Q: The target is a YdhG-like domain-containing protein from Alphaproteobacteria: MAKTTETWFSELDPAQYEIAESLRARIEQAGPGLTCKLAWGFPCWSGTERIFSIAALKDRCNLQIFYGAELAPSFPSRIEGTGKALRHVKVHSVNQVDAQLDQIIEAAIRLDAIDPRPVR

The starting minibinder has 72 residues: QMSAAERRRIMRKLRRFLRRLRREGKAKNPEDIMKDLQKGEDDEDFDFEEMQEIFFELFDDPEELEELLEEE

Where do they meet?

A: Binder helices 2 and 3 cover a hydrophobic patch formed by target W40, F42, L57 and L86, bordered by basic side chains and the target's T82–K84 loop. Every structure and outcome here is predicted; none comes from measurement.

Q: Binder F56, in helix 3, rests against target W40 and L86. Assume F56I is introduced. Is binding predicted to drop?

A: No, it's predicted to rise, making this the incumbent, the design to build on and beat. I56 keeps both contacts and adds target F66, while binder E57 gains backbone hydrogen bonds to target A85 and L86. The smaller side chain may seat the helix better.

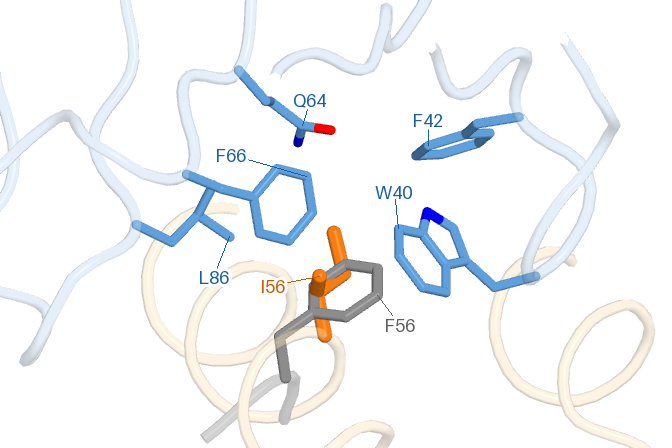
F56I with target W40, F42, Q64, F66 and L86; the old side chain is gray, the new orange, the target's blue. Dashes in these pictures mark polar contacts in a single prediction; a bond that most other predictions lack is treated as absent in the text.

Q: Neighbouring binder F55 now has no steady contact. Claim: F55L binds better than the incumbent. Agree or disagree?

A: Disagree; it's predicted to bind worse, with no reliable placement. The contacts don't explain why.

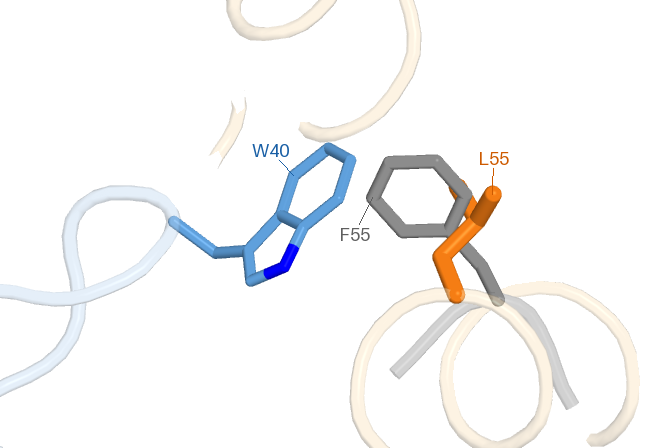
F55L with target W40.

Q: Binder D60, in helix 3, forms a salt bridge with target R50. Is D60Y likely to be stickier?

A: No, likely far less sticky. No dependable pose emerges, perhaps because a bulky neutral ring cannot replace the charge pair.

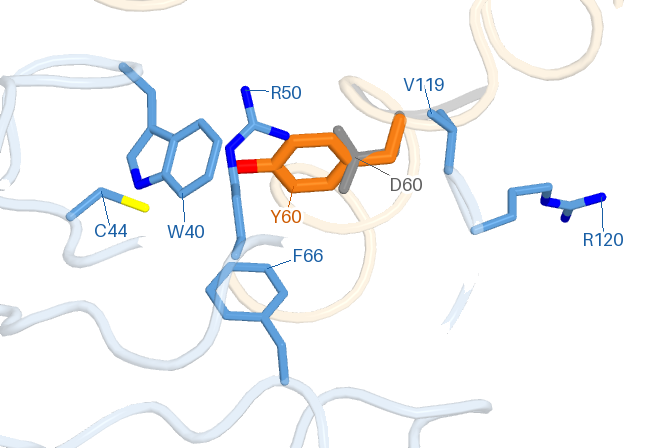
D60Y overlaid on the earlier pose, with target W40, R50 and F66.

Q: Binder E57, in helix 3, hydrogen-bonds to the backbone of target K84, A85 and L86. Is E57R a gain or a loss?

A: A large predicted loss, leaving the docking uncertain. Backbone NH groups probably cradle the carboxylate, and arginine cannot accept their hydrogen bonds.

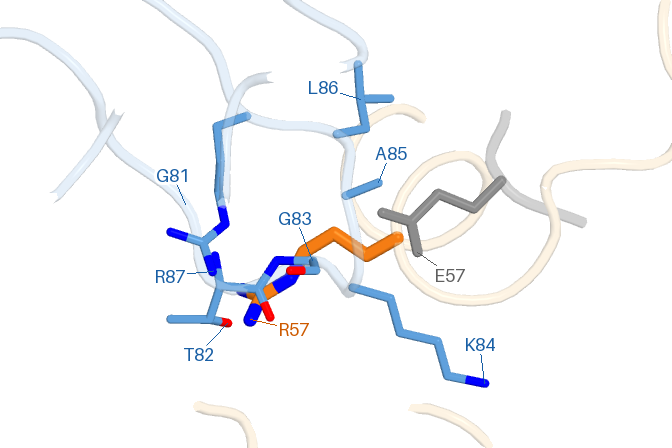
E57R overlaid on the earlier pose, with target K84, A85 and L86.

Q: In the binder's loops, Q1 grazes target G81 and T82, E41 contacts target L57 and K58, and D42 pairs with that lysine. What does Q1V+E41K+D42Y do?

A: It greatly weakens predicted binding, and no clear pose remains. Removing two acids and adding a lysine near target K58 may be responsible, though no substitution is isolated.

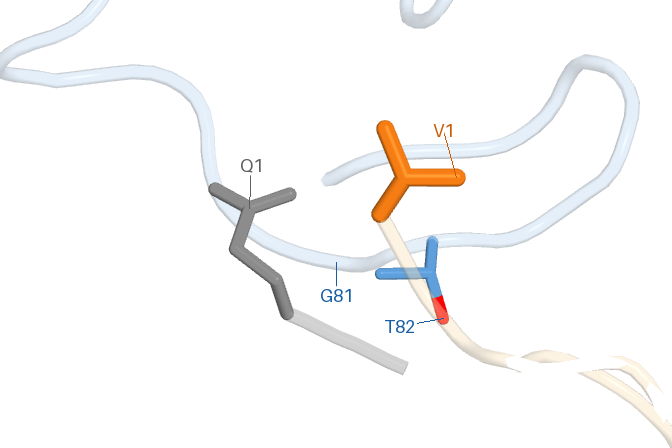
Q1V overlaid on the earlier pose, with target G81 and T82.

Q: Binder E41's contacts include a hydrogen bond to target K58's backbone. Does E41A alone improve affinity?

A: No, computed affinity is steady, so the incumbent stays. Alanine gives up those contacts, and binder I56 and E57 lose some too, suggesting this glutamate is dispensable.

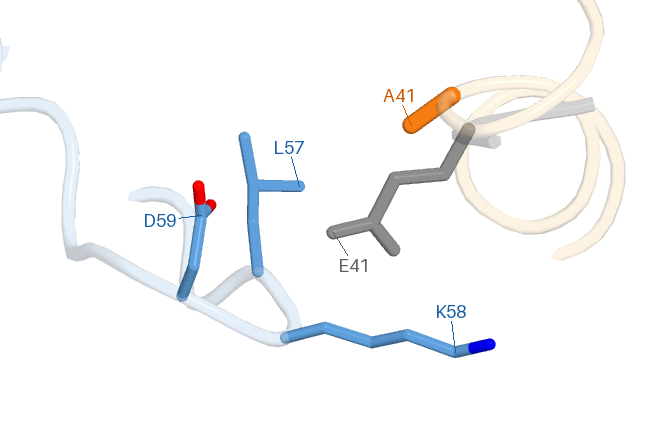
E41A with target L57, K58 and D59.

Q: Binder Q38, in helix 2, touches target L57 and hydrogen-bonds to target A56's backbone; binder Q1 and F55 make little or no contact. Assuming Q1S+Q38K+F55L, is binding predicted to drop?

A: No, it's predicted to rise, and all three carry forward. None makes firm contact, but binder I56 adds target F42, and binder D60 adds target F66 and R117. The interface may settle differently. F55L is unfavorable alone, so context seems to matter.

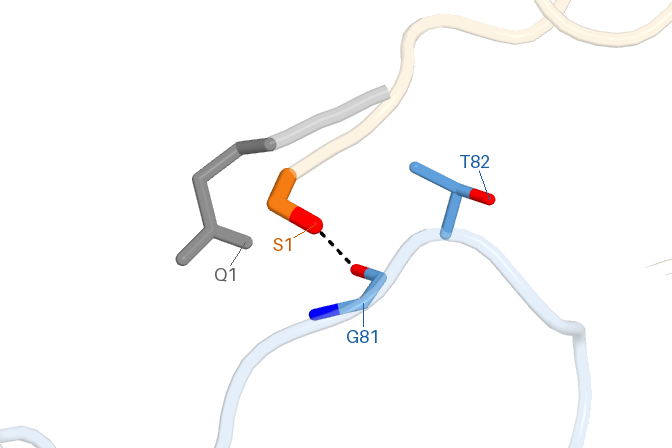
Q1S with target G81 and T82.

Q: Binder G40, in helix 2, has no lasting target contact. Claim: G40Y binds better. Agree?

A: Agree, it's predicted to, and it becomes the incumbent. Tyrosine makes no steady contact either, though binder E41 gains packing against target L57. Replacing flexible glycine may stabilize the helix.

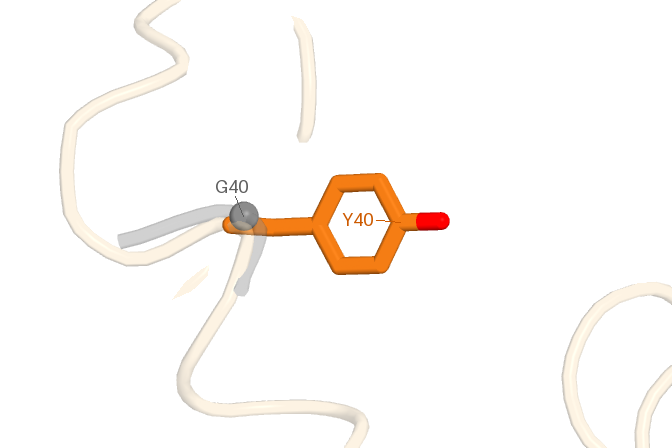
G40Y, with no target residue near enough to draw.

Q: Binder R7, in helix 1, lies against target K84, and E31, in helix 2, against target W40 and G41. Binder E53, in helix 3, hydrogen-bonds to target T82 and H88. Is R7L+E31Y+E53D likely to be stickier?

A: No, likely much less sticky, with no trustworthy pose. Aspartate may be too short for those hydrogen bonds, but the other substitutions could contribute.

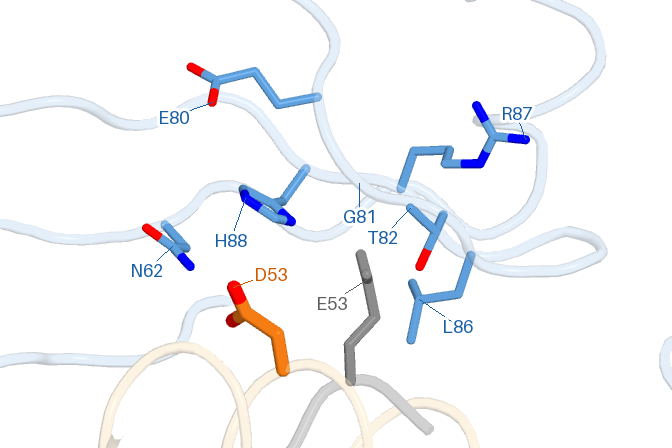
E53D with target T82, L86 and H88.

Q: Binder E31 and E41 retain their partners, and I56 nestles among target W40, F42, F66 and L86. Is E31M+E41T+I56F a gain or a loss?

A: Seemingly a large loss, with no settled pose in the prediction. Restoring phenylalanine undoes an earlier gain and may crowd the pocket, though it cannot take sole blame.

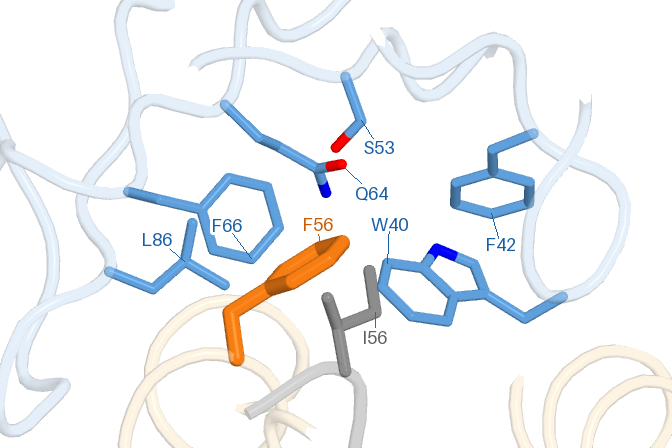
I56F overlaid on the earlier pose, with target W40, F42, F66 and L86.

Q: Binder Q52, in helix 3, leans on target F42. What does Q52R do?

A: It sharply weakens modelled binding. Arginine hydrogen-bonds to target Q64 but leaves F42, and binder E53 loses its packing on target L86. A long positive side chain probably suits this basic site poorly.

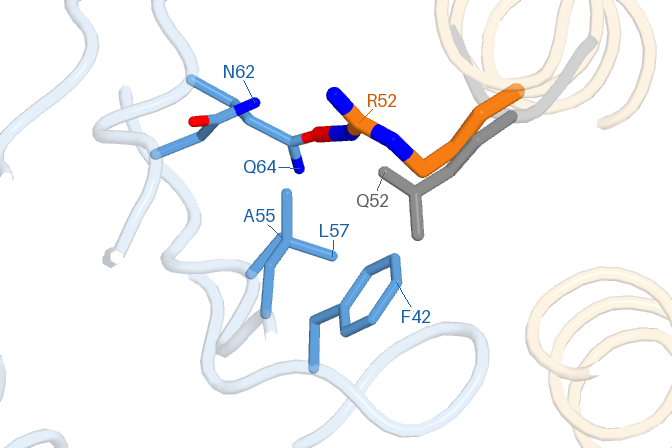
Q52R with target F42, N62 and Q64.

Q: Binder R7 touches target K84, a like charge. Does R7A improve affinity?

A: No, predicted affinity holds, and R7 stays. Alanine loses the contact; relieved repulsion and lost packing may cancel.

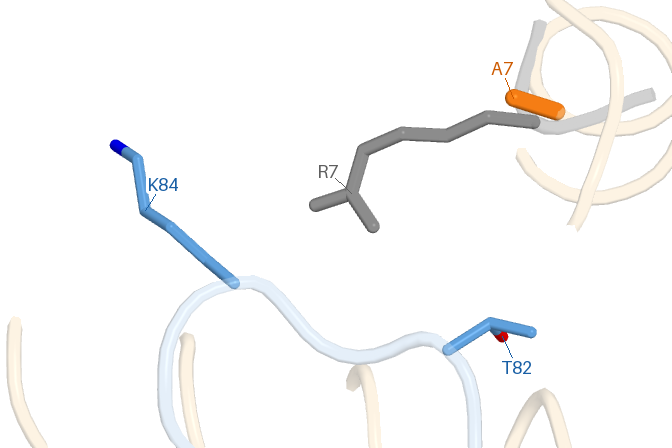
R7A with target T82 and K84.

Q: Binder E49, in helix 3, forms salt bridges with target R60 and K90. Assume E49V is introduced. Is binding predicted to drop?

A: No, it's predicted to rise, giving a new incumbent. Valine only brushes target L57, R60, N62 and H88, but binder Q52 gains a hydrogen bond to target Q64, and binder E53 packs against target H88 while losing its bond to T82. The bridges may have been worth little against the cost of shedding water.

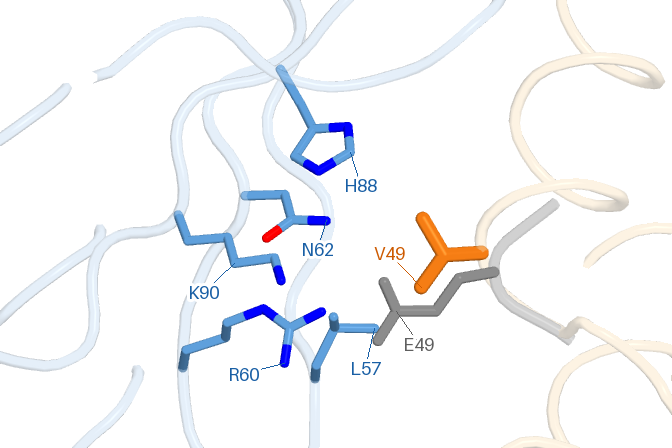
E49V with target L57, R60, N62, H88 and K90.

Q: Binder K28, in a loop, has no regular target partner. Claim: K28M binds better. Agree?

A: Disagree; it's predicted about equal and isn't kept. Methionine finds no partner either, which probably explains it.

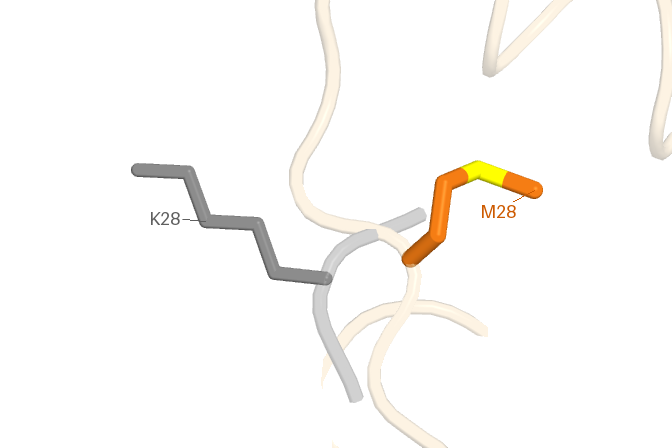
K28M, with no target residue in drawing range.

Q: Binder E63, in helix 4, just skims target R120. Is E63P likely to be stickier?

A: No, likely unchanged, so E63 remains. The faint contact disappears; proline may be tolerated this near the helix's start.

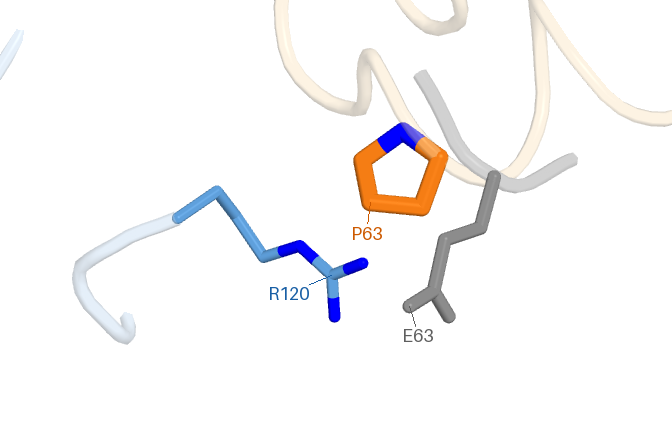
E63P with target R120.

Q: Binder P30, in helix 2, sits against target W40. Is P30A a gain or a loss?

A: A heavy computed loss, without a convincing pose. Proline's ring probably both stacks on the tryptophan and shapes the start of the helix.

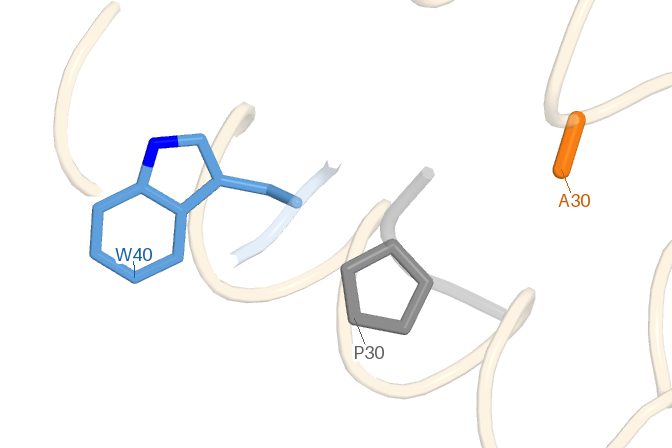
P30A overlaid on the earlier pose, with target W40.

Q: Binder E57 holds the target's K84–L86 backbone, binder D60 pairs with target R50 and R117, and E64, in binder helix 4, with target K84. What does E57D+D60N+E64R do?

A: It severely weakens predicted binding, leaving the placement unresolved. Shorter reach, lost charge and reversed charge are all plausible causes that this design cannot separate.

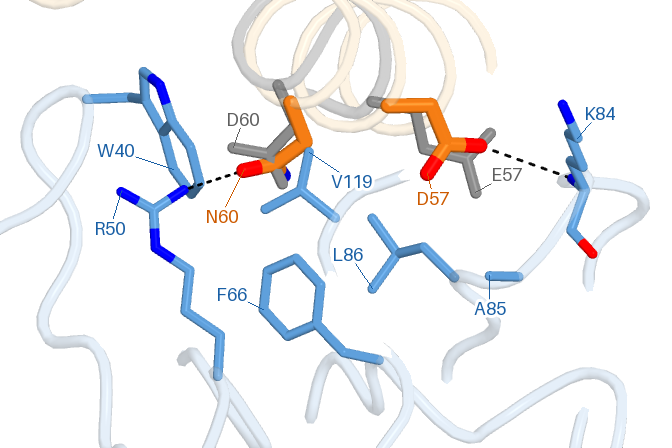
E57D and D60N with target R50, K84, A85 and L86.

Q: Binder D61, in a loop, forms a salt bridge with target R120. Does D61T improve affinity?

A: No, expected affinity is steady, and the incumbent stands. The bridge goes, while binder R7 gains a hydrogen bond to target T82's backbone. This peripheral charge pair seems to add little.

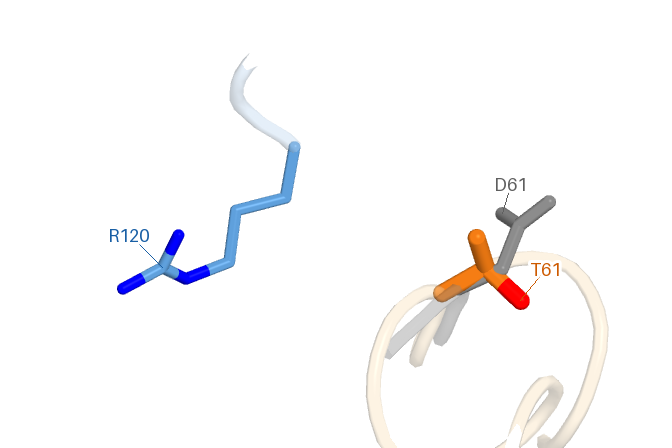
D61T with target R120.

Q: Binder L14, in helix 1, has no steady target contact; binder E31 touches target W40 and G41, and D60 pairs with target R50 and R117. Assuming L14V+E31S+D60E, is binding predicted to drop?

A: No, it's predicted to rise, and all three are kept. V14 stays out of contact and S31 only grazes the old partners. E60 keeps the bridge to target R50, loses R117, packs against target W40, R50 and V119, and hydrogen-bonds to W40. Its longer reach may help, but the credit cannot be assigned.

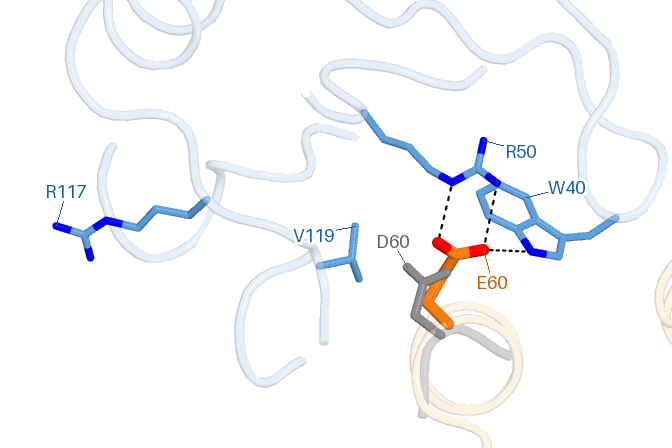
D60E with target W40, R50, R117 and V119.

Q: Which design is best overall?

A: The one carrying Q1S+L14V+E31S+Q38K+G40Y+E49V+F55L+F56I+D60E. It is predicted to bind far better than the start, with a confidently modelled interface: SMSAAERRRIMRKVRRFLRRLRREGKAKNPSDIMKDLKKYEDDEDFDFVEMQEILIELFEDPEELEELLEEE

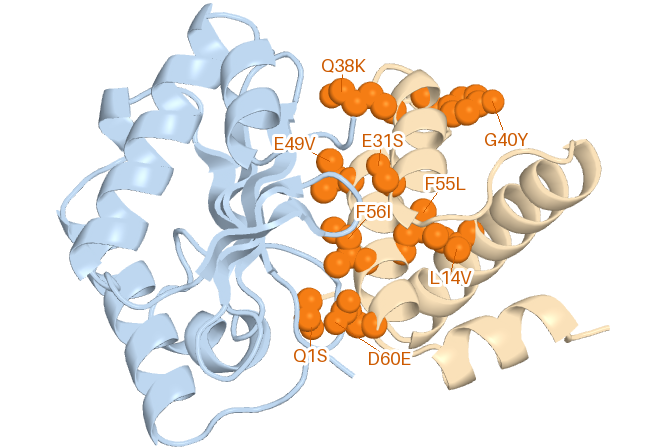
The final complex, target pale blue and binder pale orange, with side chains changed from the start as orange spheres.

Q: What does this target want from a binder?

A: The predictions favor compact packing around target W40, F42, F66 and L86, with binder isoleucine at 56, proline at 30, and glutamine rather than arginine at 52. They also favor well-placed binder acids: E57 for the target's K84–L86 backbone, an acid at 60 for target R50 and, less certainly, E53 for target H88.

They disfavor arginine at binder 52 or 57, tyrosine at 60 and alanine at 30. Binder positions 7, 28, 41, 61 and 63 each tolerate the single substitution tried, and 49 prefers valine to its salt-bridging glutamate, so a charge pair is not automatically worth keeping.